A tyrosine in a surface loop marks this site, with three side chains of the starting binder resting against it. The target is an ABC-type transport auxiliary lipoprotein family protein from Roseateles, possibly a single domain of it, and the binder is a helical minibinder of 69 residues. All structures and binding changes here are computed from predicted interfaces, not measured.

Target sequence: MLYAGAAALLLGACALGGKTTAAPAVFDLGPALAAERTQAPLVDLQLTEMSAPPWLATPGIAYRLVYLNEFQAQFYRDSRWLAPPAALLSERLRQKVAQGGRNAAGRTVALRLELVEFEQRFSSPTQSEVRVSLRARLGEGAGLTQVFELVKPSPSADAAGAVRAFSEASDQLLTQVLTWTALNGKP

Starting binder: MSFREKIEAELYPFFELIKDMGNNIPLQAMIKDKEALLEEAGFTEEQYEEFLEIVEEIAKEYNMEVDTQ

This is the structural model for those sequences.
């Protein structure tokens, strides 16, 4: 397989992206996007804080240089999250639920989320994407379980680009979760 | 643009990235792969040697160690 890294250097005028080419010390997911339509009436959700495995329970921004070693996770030295990703996602979810209003029927269903993946992956020195995966459980006990995954290209292959991609992926993925709860939230 | 100017334009953003990462693993991997630089990227032997010189110059600017041997 061709190694596009060196070829990209010769062919690309890949300059520094827009602003923030200097590495900001601390990032969050930005403001929540505008409310999005669902395909079914919303149910009232009882939310708990999103859980995460120990390696994601840190404010480090995780990345992999897949073109060099797909088994090695690394973290940026000079860029990090404001809080561990699960905490950022929990707050974003609360914001989205608040924007949706309450169901007149007054039904409440438990929603539990587990963060599975939250990392940037470089396919070359100039190309990266982010991967976000959640496992959701709706209802009592074992409940109904679903895995949600999204992959989104980074607008630039650096921490700032990853942050933008994570923010967009997180909004889209949480909207998919909320749509799923609306379609499957039984009294 | 000259070869040097093209290489510098690509290397400076790359050095900003590896500075933020806090390691030179991606840089060492790229410069050690001479075959890719000659065959896939199309460098002449002279361009490869100049590339390594440019890398050493920029690495000094960023206070980074690099092994070009």
């Amino acid at each position: 397989m061709l190694y596009a890294g060196a070829a990209a250097l010769l062919l690309g005028a890949c300059a520094l992206g827009g602003k923030t080419t200097a590495a900001p010390a601390v990032f969050d997911l930005g403001p929540a996007l505008a409310a999005e339509r669902t395909q079914a009436p919303l149910v009232d959700l009882q939310l708990t804080e999103m859980s995460a495995p120990p390696w994601l329970a840190t404010p480090g921004i995780a990345y992999r240089l897949v073109y060099l070693n797909e088994f090695q996770a690394q973290f940026y030295r000079d860029s990090r999250w404001l809080a561990p990703p699960a905490a950022l996602l929990s707050e974003r979810l609360r914001q989205k639920v608040a924007q949706g209003g309450r169901n007149a029927a007054g039904r409440t269903v438990a929603l539990r989320l587990e963060l599975v993946e939250f990392e940037q992956r470089f396919s070359s020195p100039t190309q990266s994407e982010v991967r976000v995966s959640l496992r959701a459980r709706l209802g009592e006990g074992a409940g109904l379980t679903q895995v949600f995954e999204l992959v989104k290209p980074s607008p630039s292959a650096d921490a700032a680009g990853a942050v933008r991609a994570f923010s967009e992926a997180s909004d889209q993925l949480l909207t998919q979760v909320l749509t799923w709860t609306a379609l499957n939230g039984k009294p | 643009m000259s070869f040097r100017e093209k290489i510098e334009a690509e290397l400076y953003p790359f050095f900003e990235l590896i500075k933020d990462m806090g390691n030179n693993i991606p840089l060492q991997a790229m410069i050690k792969d001479k075959e890719a630089l000659l065959e896939e990227a199309g460098f002449t032997e002279e361009q490869y040697e100049e590339f390594l010189e440019i890398v050493e110059e920029i690495a000094k600017e960023y206070n980074m160690e690099v092994d070009t041997q």

That tyrosine is target Y76, and binder L17, D20 and M21, all in helix 1, lie against it. Binder helix 2 meets target L65 and L68, while helix 3 reaches the target's N-terminal helix. Mutations are always in the binder. Each trial is compared with the reference, the best design so far, which begins as the starting binder.

## Trial 1: I7S and L17Y

Together, I7S and L17Y are expected to hurt. Binder I7 has no lasting target contact, whereas L17 nestles against target Y76, F122 and D158. The variant has no reliable placement on the target. Tyrosine may be too bulky here, although serine could also weaken helix 1.

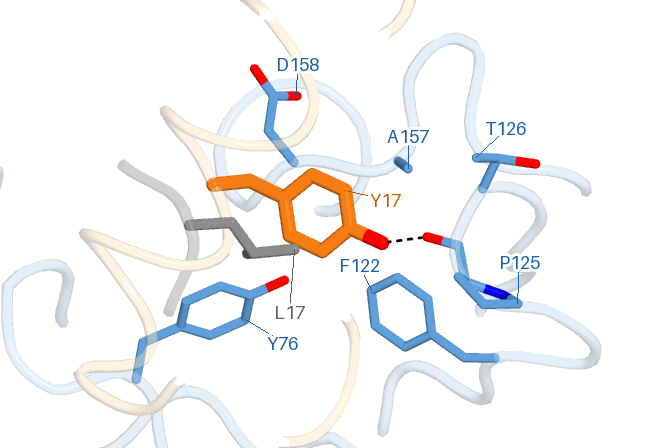
L17Y beside target Y76, F122 and D158, with the old side chain gray, the new one orange and target residues blue. Dashes in these pictures mark polar contacts in a single prediction; the text goes by what most predictions agree on, which may be fewer bonds.

## Trial 2: P13Y, D20H and D33P

P13Y, D20H and D33P are expected to hurt badly. Binder P13 only grazes target C14, and D33 makes no steady contact. Binder D20, however, hydrogen-bonds to the backbone of target R77, D78 and S79 and to the S79 side chain. Histidine would struggle to copy that arrangement, which may explain the uncertain docking, but it is not tested alone.

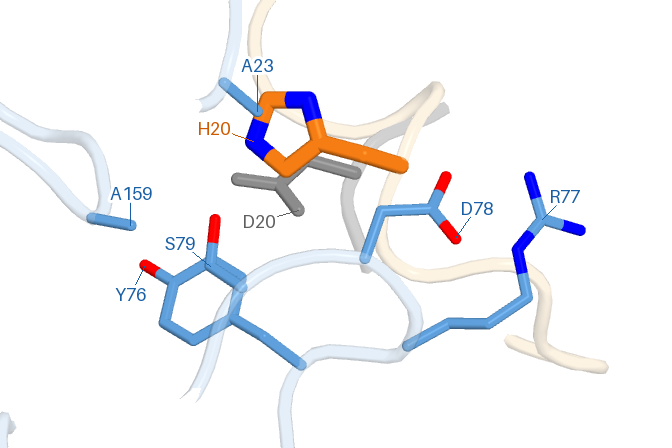
D20H near target Y76, R77, D78 and S79, with the variant laid onto the earlier pose.

## Trial 3: L17R

On its own, L17R is expected to hurt. Arginine might seem a natural partner for target D158, yet no dependable pose emerges. Its broad, charged tip may fit poorly where leucine lies against target Y76 and F122.

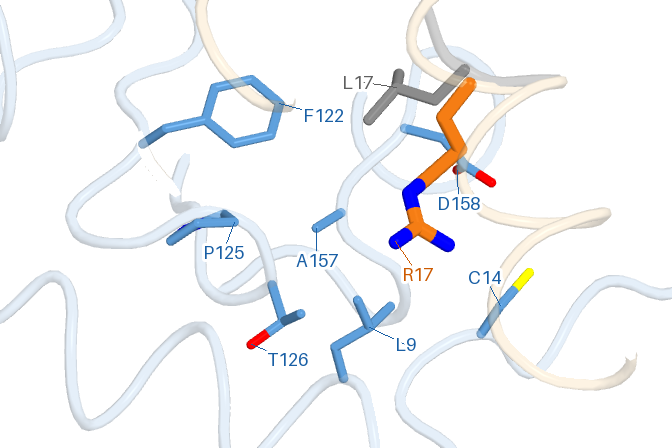
L17R near target F122, P125, A157 and D158.

## Trial 4: G22Y, D33K and G42Q

Combining G22Y, D33K and G42Q is expected to hurt severely. Of these binder loop positions, only G22 brushes the target, at R77, so lost contacts hardly explain why the variant cannot be placed reliably. Glycine permits backbone angles that other residues resist, and replacing two may strain the binder's turns.

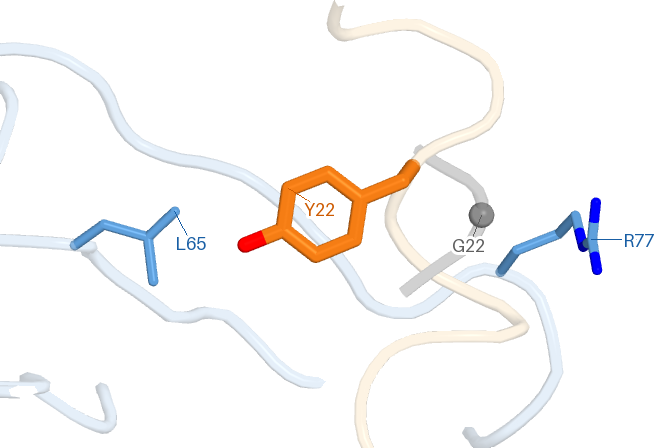
G22Y near target L65 and R77, with the variant laid onto the earlier pose.

## Trial 5: M21Q

The single mutation M21Q is expected to hurt a great deal. Binder M21 sits among the rings of target Y63, Y76 and F122, and with glutamine the docking becomes uncertain. The side chains are similar in length, so the likely problem is a polar amide in an aromatic pocket that favors a nonpolar occupant.

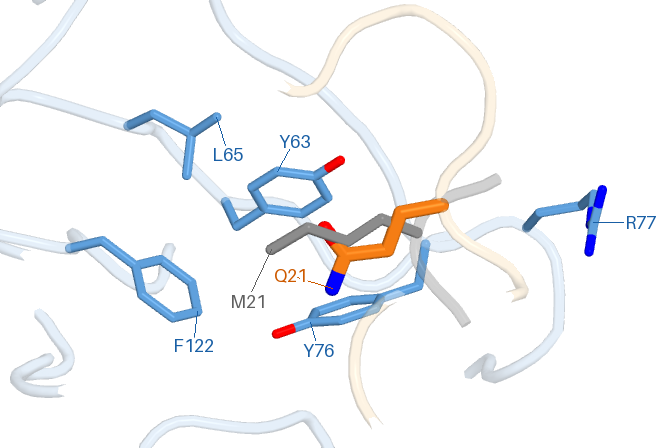
M21Q among target Y63, Y76 and F122, with the variant laid onto the earlier pose.

## Trial 6: A9W, L17V and D20K

A9W, L17V and D20K are expected to hurt considerably, and no clear binding mode remains. Binder A9 has no regular target partner, but the other two are interface residues. Valine shortens the reach toward target Y76 and F122. Lysine removes the like-charge pairing of binder D20 with target D78, but its side chain cannot accept hydrogen bonds. Either could contribute.

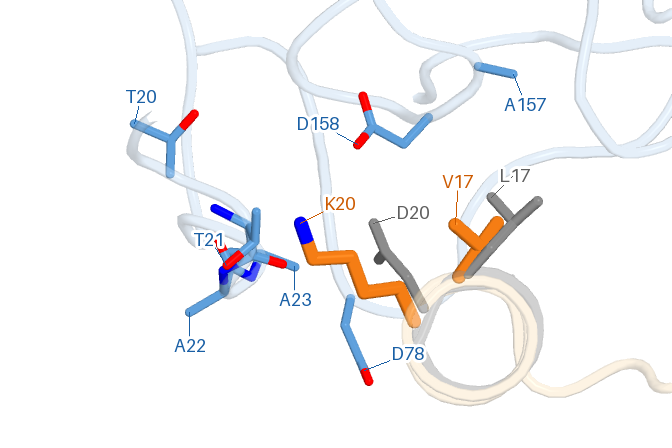
D20K and L17V near target D78, A157 and D158, with the variant laid onto the earlier pose.

## Trial 7: E10L, A36V and A41E

With E10L, A36V and A41E, the change is expected to hurt heavily. In the reference, binder E10 leans on target L9 and binder A41 on target A6, while A36 has no steady contact. The variant finds no convincing pose. A charged glutamate against the small, nonpolar target A6 is one possible cause.

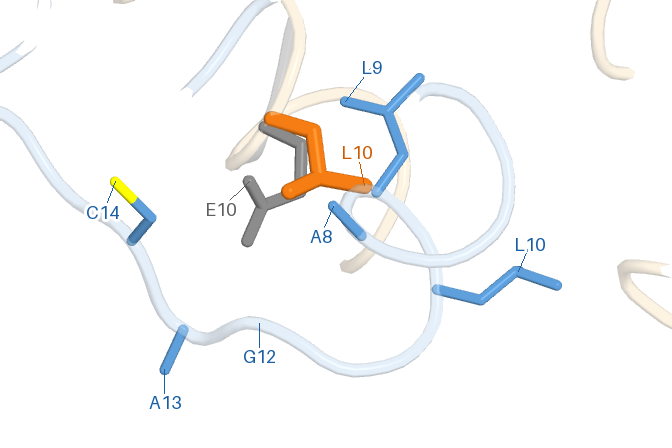
E10L near target L9 and L10, with the variant laid onto the earlier pose.

## Trial 8: E10I

E10I is expected to make little difference. Isoleucine gives up the contact with target L9 and finds no replacement, suggesting that this contact contributes little. The starting binder remains the reference.

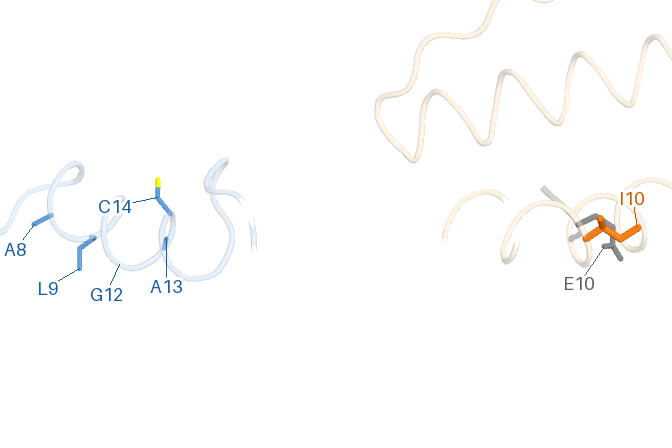
E10I near target A8, L9 and C14.

## Trial 9: L17K, I25A and I54L

As a set, L17K, I25A and I54L are expected to help, and all three enter the reference. Binder K17 leaves target Y76 and F122, stays against D158, and hydrogen-bonds to the backbone of P125 and A157. Lysine's slim chain and compact amine may reach those carbonyls in a way that arginine cannot.

Binder A25 only skims the target, and position 54 stays out of contact. The pose shifts, adding hydrogen bonds from the binder's M21 backbone to target Y63 and from binder N23 to target Q74, while binder P26 meets target P125. Lysine is an attractive explanation, but its effect is not isolated.

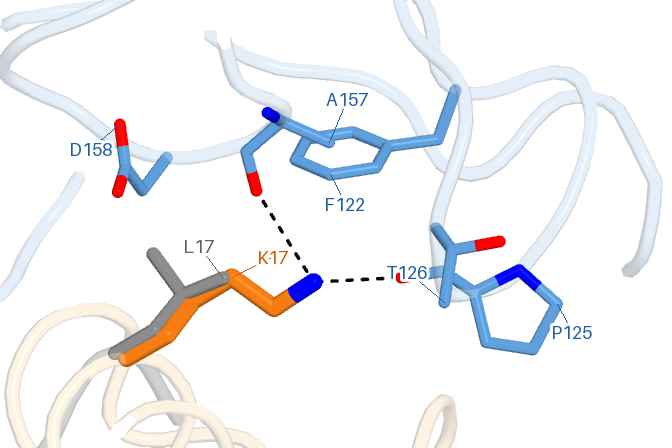
L17K near target P125, A157 and D158, with the old binder laid onto the new pose.

## Trial 10: R4H and F14R

The pair R4H and F14R is expected to hurt. Binder position 4 is out of contact either way, but arginine at 14 loses the phenylalanine's packing against target P125. As the pose moves, binder N23 parts from target Q74 and binder P26 from target P125. A new salt bridge between binder K19 and target D78 apparently does not compensate.

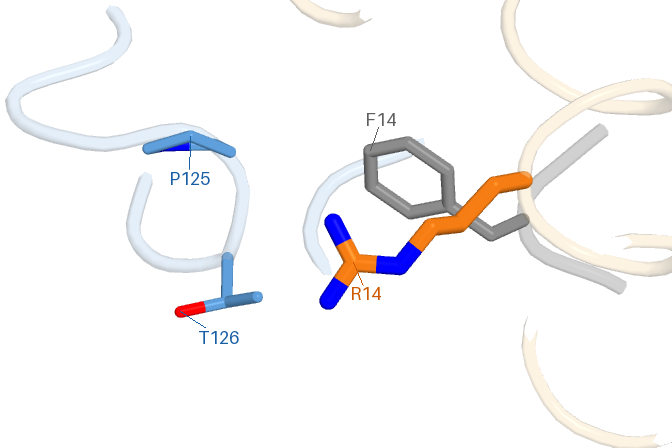
F14R near target P125 and T126.

## Trial 11: D20E and M30Q

D20E with M30Q is expected to hurt sharply, and the binder's placement becomes unreliable. Glutamate keeps the charge of binder D20, but its extra carbon may push the carboxylate out of register with target D78 and S79. Glutamine also replaces a nonpolar methionine lying on target P125, so the two effects cannot be separated.

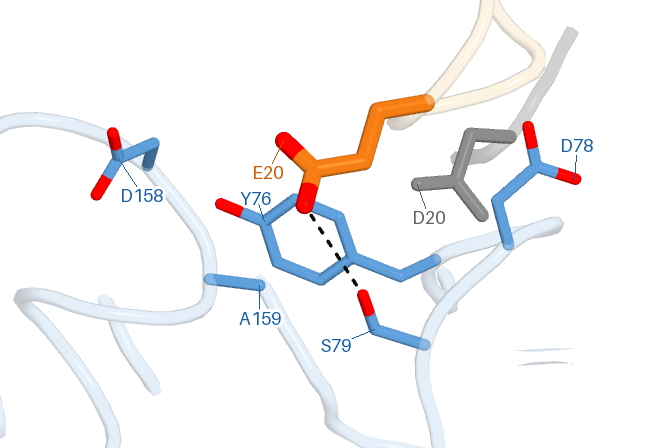
D20E beside target Y76, D78 and S79.

## Trial 12: P26M

P26M alone is expected to help, and it joins the reference. Proline at this helix 2 position touches target L65 and P125. Methionine keeps both and extends to target F122, plausibly filling the nonpolar surface more completely.

The binder also resettles. Its P13 meets target C14 and its K19 lies against the like-charged target R77, while F14 leaves target P125 and D20 loses its backbone-to-backbone bond with target D78.

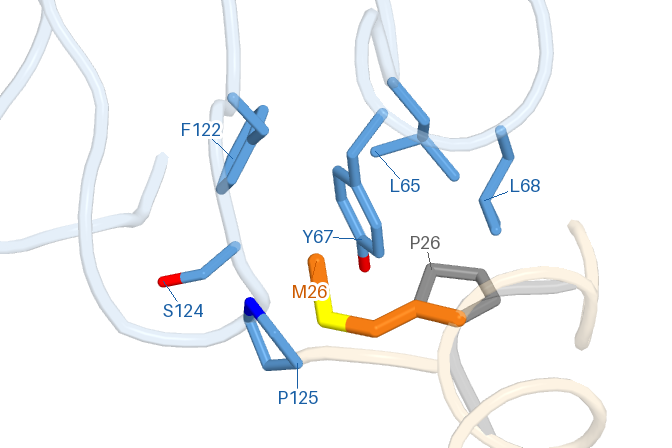
P26M among target L65, F122 and P125, with the old binder laid onto the new pose.

## Trial 13: E40Y

By itself, E40Y is expected to hurt greatly. Binder E40 makes only glancing contact with target Y3 and G5, yet the tyrosine variant has no trustworthy pose. So slight a contact does not explain the result, though the ring may crowd the target's N-terminal helix.

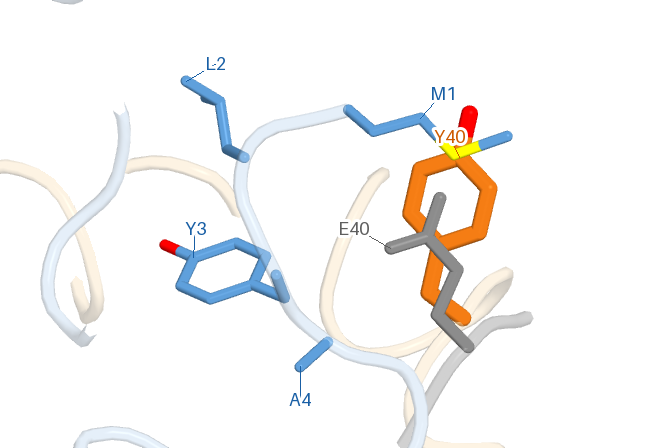
E40Y near target M1, L2 and Y3.

## Trial 14: E8K and N24V

E8K and N24V together are expected to help, and both are carried forward. Neither binder position has a steady target contact before or after, and binder P13 loses its contact with target C14. The interface offers no explanation, so an effect on the binder's own shape or charge is only a guess.

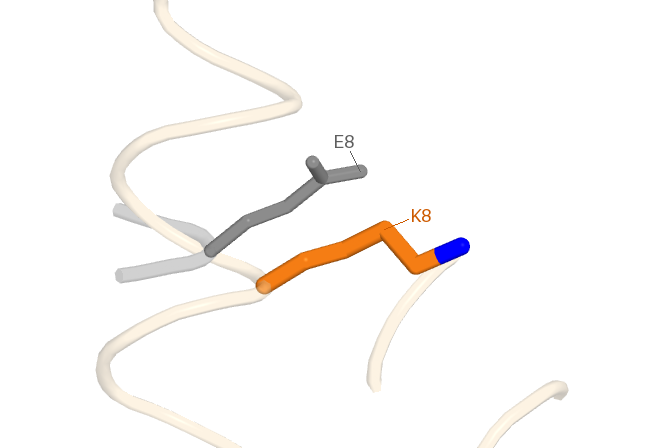
E8K, with no target residue close enough to be drawn.

## Trial 15: M26L and E40Q

Making M26L and E40Q is expected to hurt substantially. Leucine still touches target L65, F122 and P125, though the pose shifts. Binder E40, which now rests on target Y3, gives way to a glutamine that merely grazes target G5. Either that loss or the poorer fit of a branched leucine could be responsible.

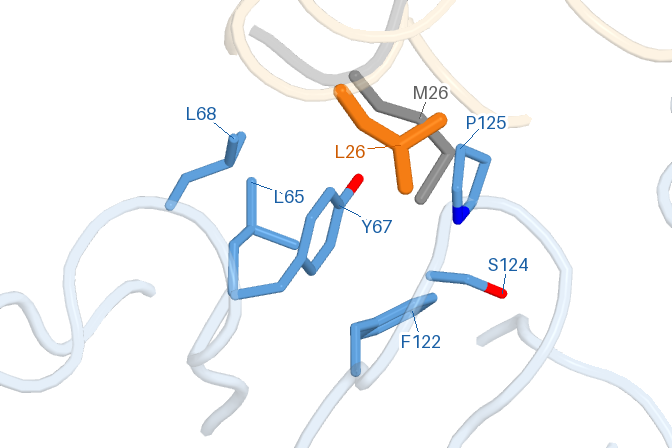
M26L among target L65, F122 and P125.

## Trial 16: K6Y, E10L and K17M

The combination of K6Y, E10L and K17M is expected to hurt markedly. Binder position 6 stays clear of the target, and the new leucine settles against target L10. Methionine at 17 remains beside target D158 but lacks the amine that bonds to the backbone of target P125 and A157. In the shifted pose, binder K19 and D20 regain backbone bonds to target R77 and D78, apparently without making up the loss.

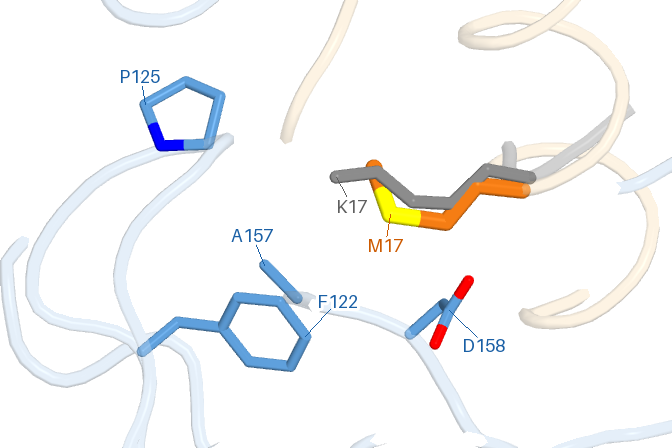
K17M near target P125, A157 and D158.

## Trial 17: E10I, K17M and F43Y

E10I, K17M and F43Y are expected to hurt by a wide margin. Binder I10 and Y43 make no steady target contact. Methionine lies against target F122 and D158, again without lysine's hydrogen bonds. The pose shifts, restoring the same backbone bonds as in trial 16 but breaking the one from binder M21 to target Y63. K17M is common to both trials, and E10I is neutral in the starting binder, so losing lysine is the likeliest cause, though unproven.

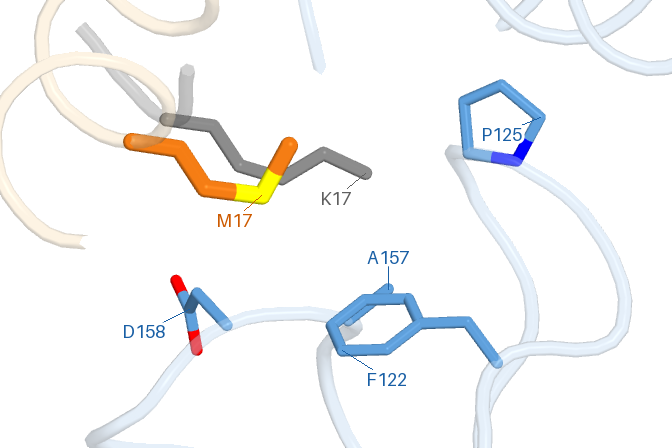
K17M near target F122, P125, A157 and D158.

## What this target wants

The best design is the reference from trial 14, carrying E8K, L17K, N24V, I25A, P26M and I54L. It is predicted to bind far better than the start, with a confidently modelled interface.

Final binder: MSFREKIKAELYPFFEKIKDMGNVAMLQAMIKDKEALLEEAGFTEEQYEEFLELVEEIAKEYNMEVDTQ

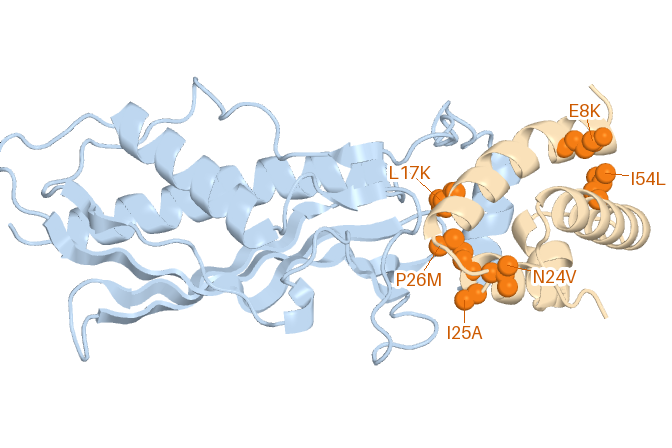
The final complex, with the target pale blue, the binder pale orange and side chains that differ from the start as orange spheres.

The predictions favor a nonpolar core, with binder M21 among target Y63, Y76 and F122, and binder M26 spanning target L65, F122 and P125. Single mutations support methionine at both positions.

Around this core, they favor precisely placed polar groups. Binder D20 bonds to the target's R77 to S79 stretch, binder K17 to the backbone of target P125 and A157, and binder N23 to target Y63. The case for K17 and D20 rests on combined mutations, and N23 is never varied. At the edges, binder A29 meets target L68, while binder M30, L37 and E40 lie along the target's N-terminal helix.

The predictions argue most directly against glutamine at binder position 21, arginine at 17 and tyrosine at 40. More tentatively, they favor keeping the binder's loop glycines and avoiding any replacement of K17 or D20, even one as conservative as glutamate for aspartate.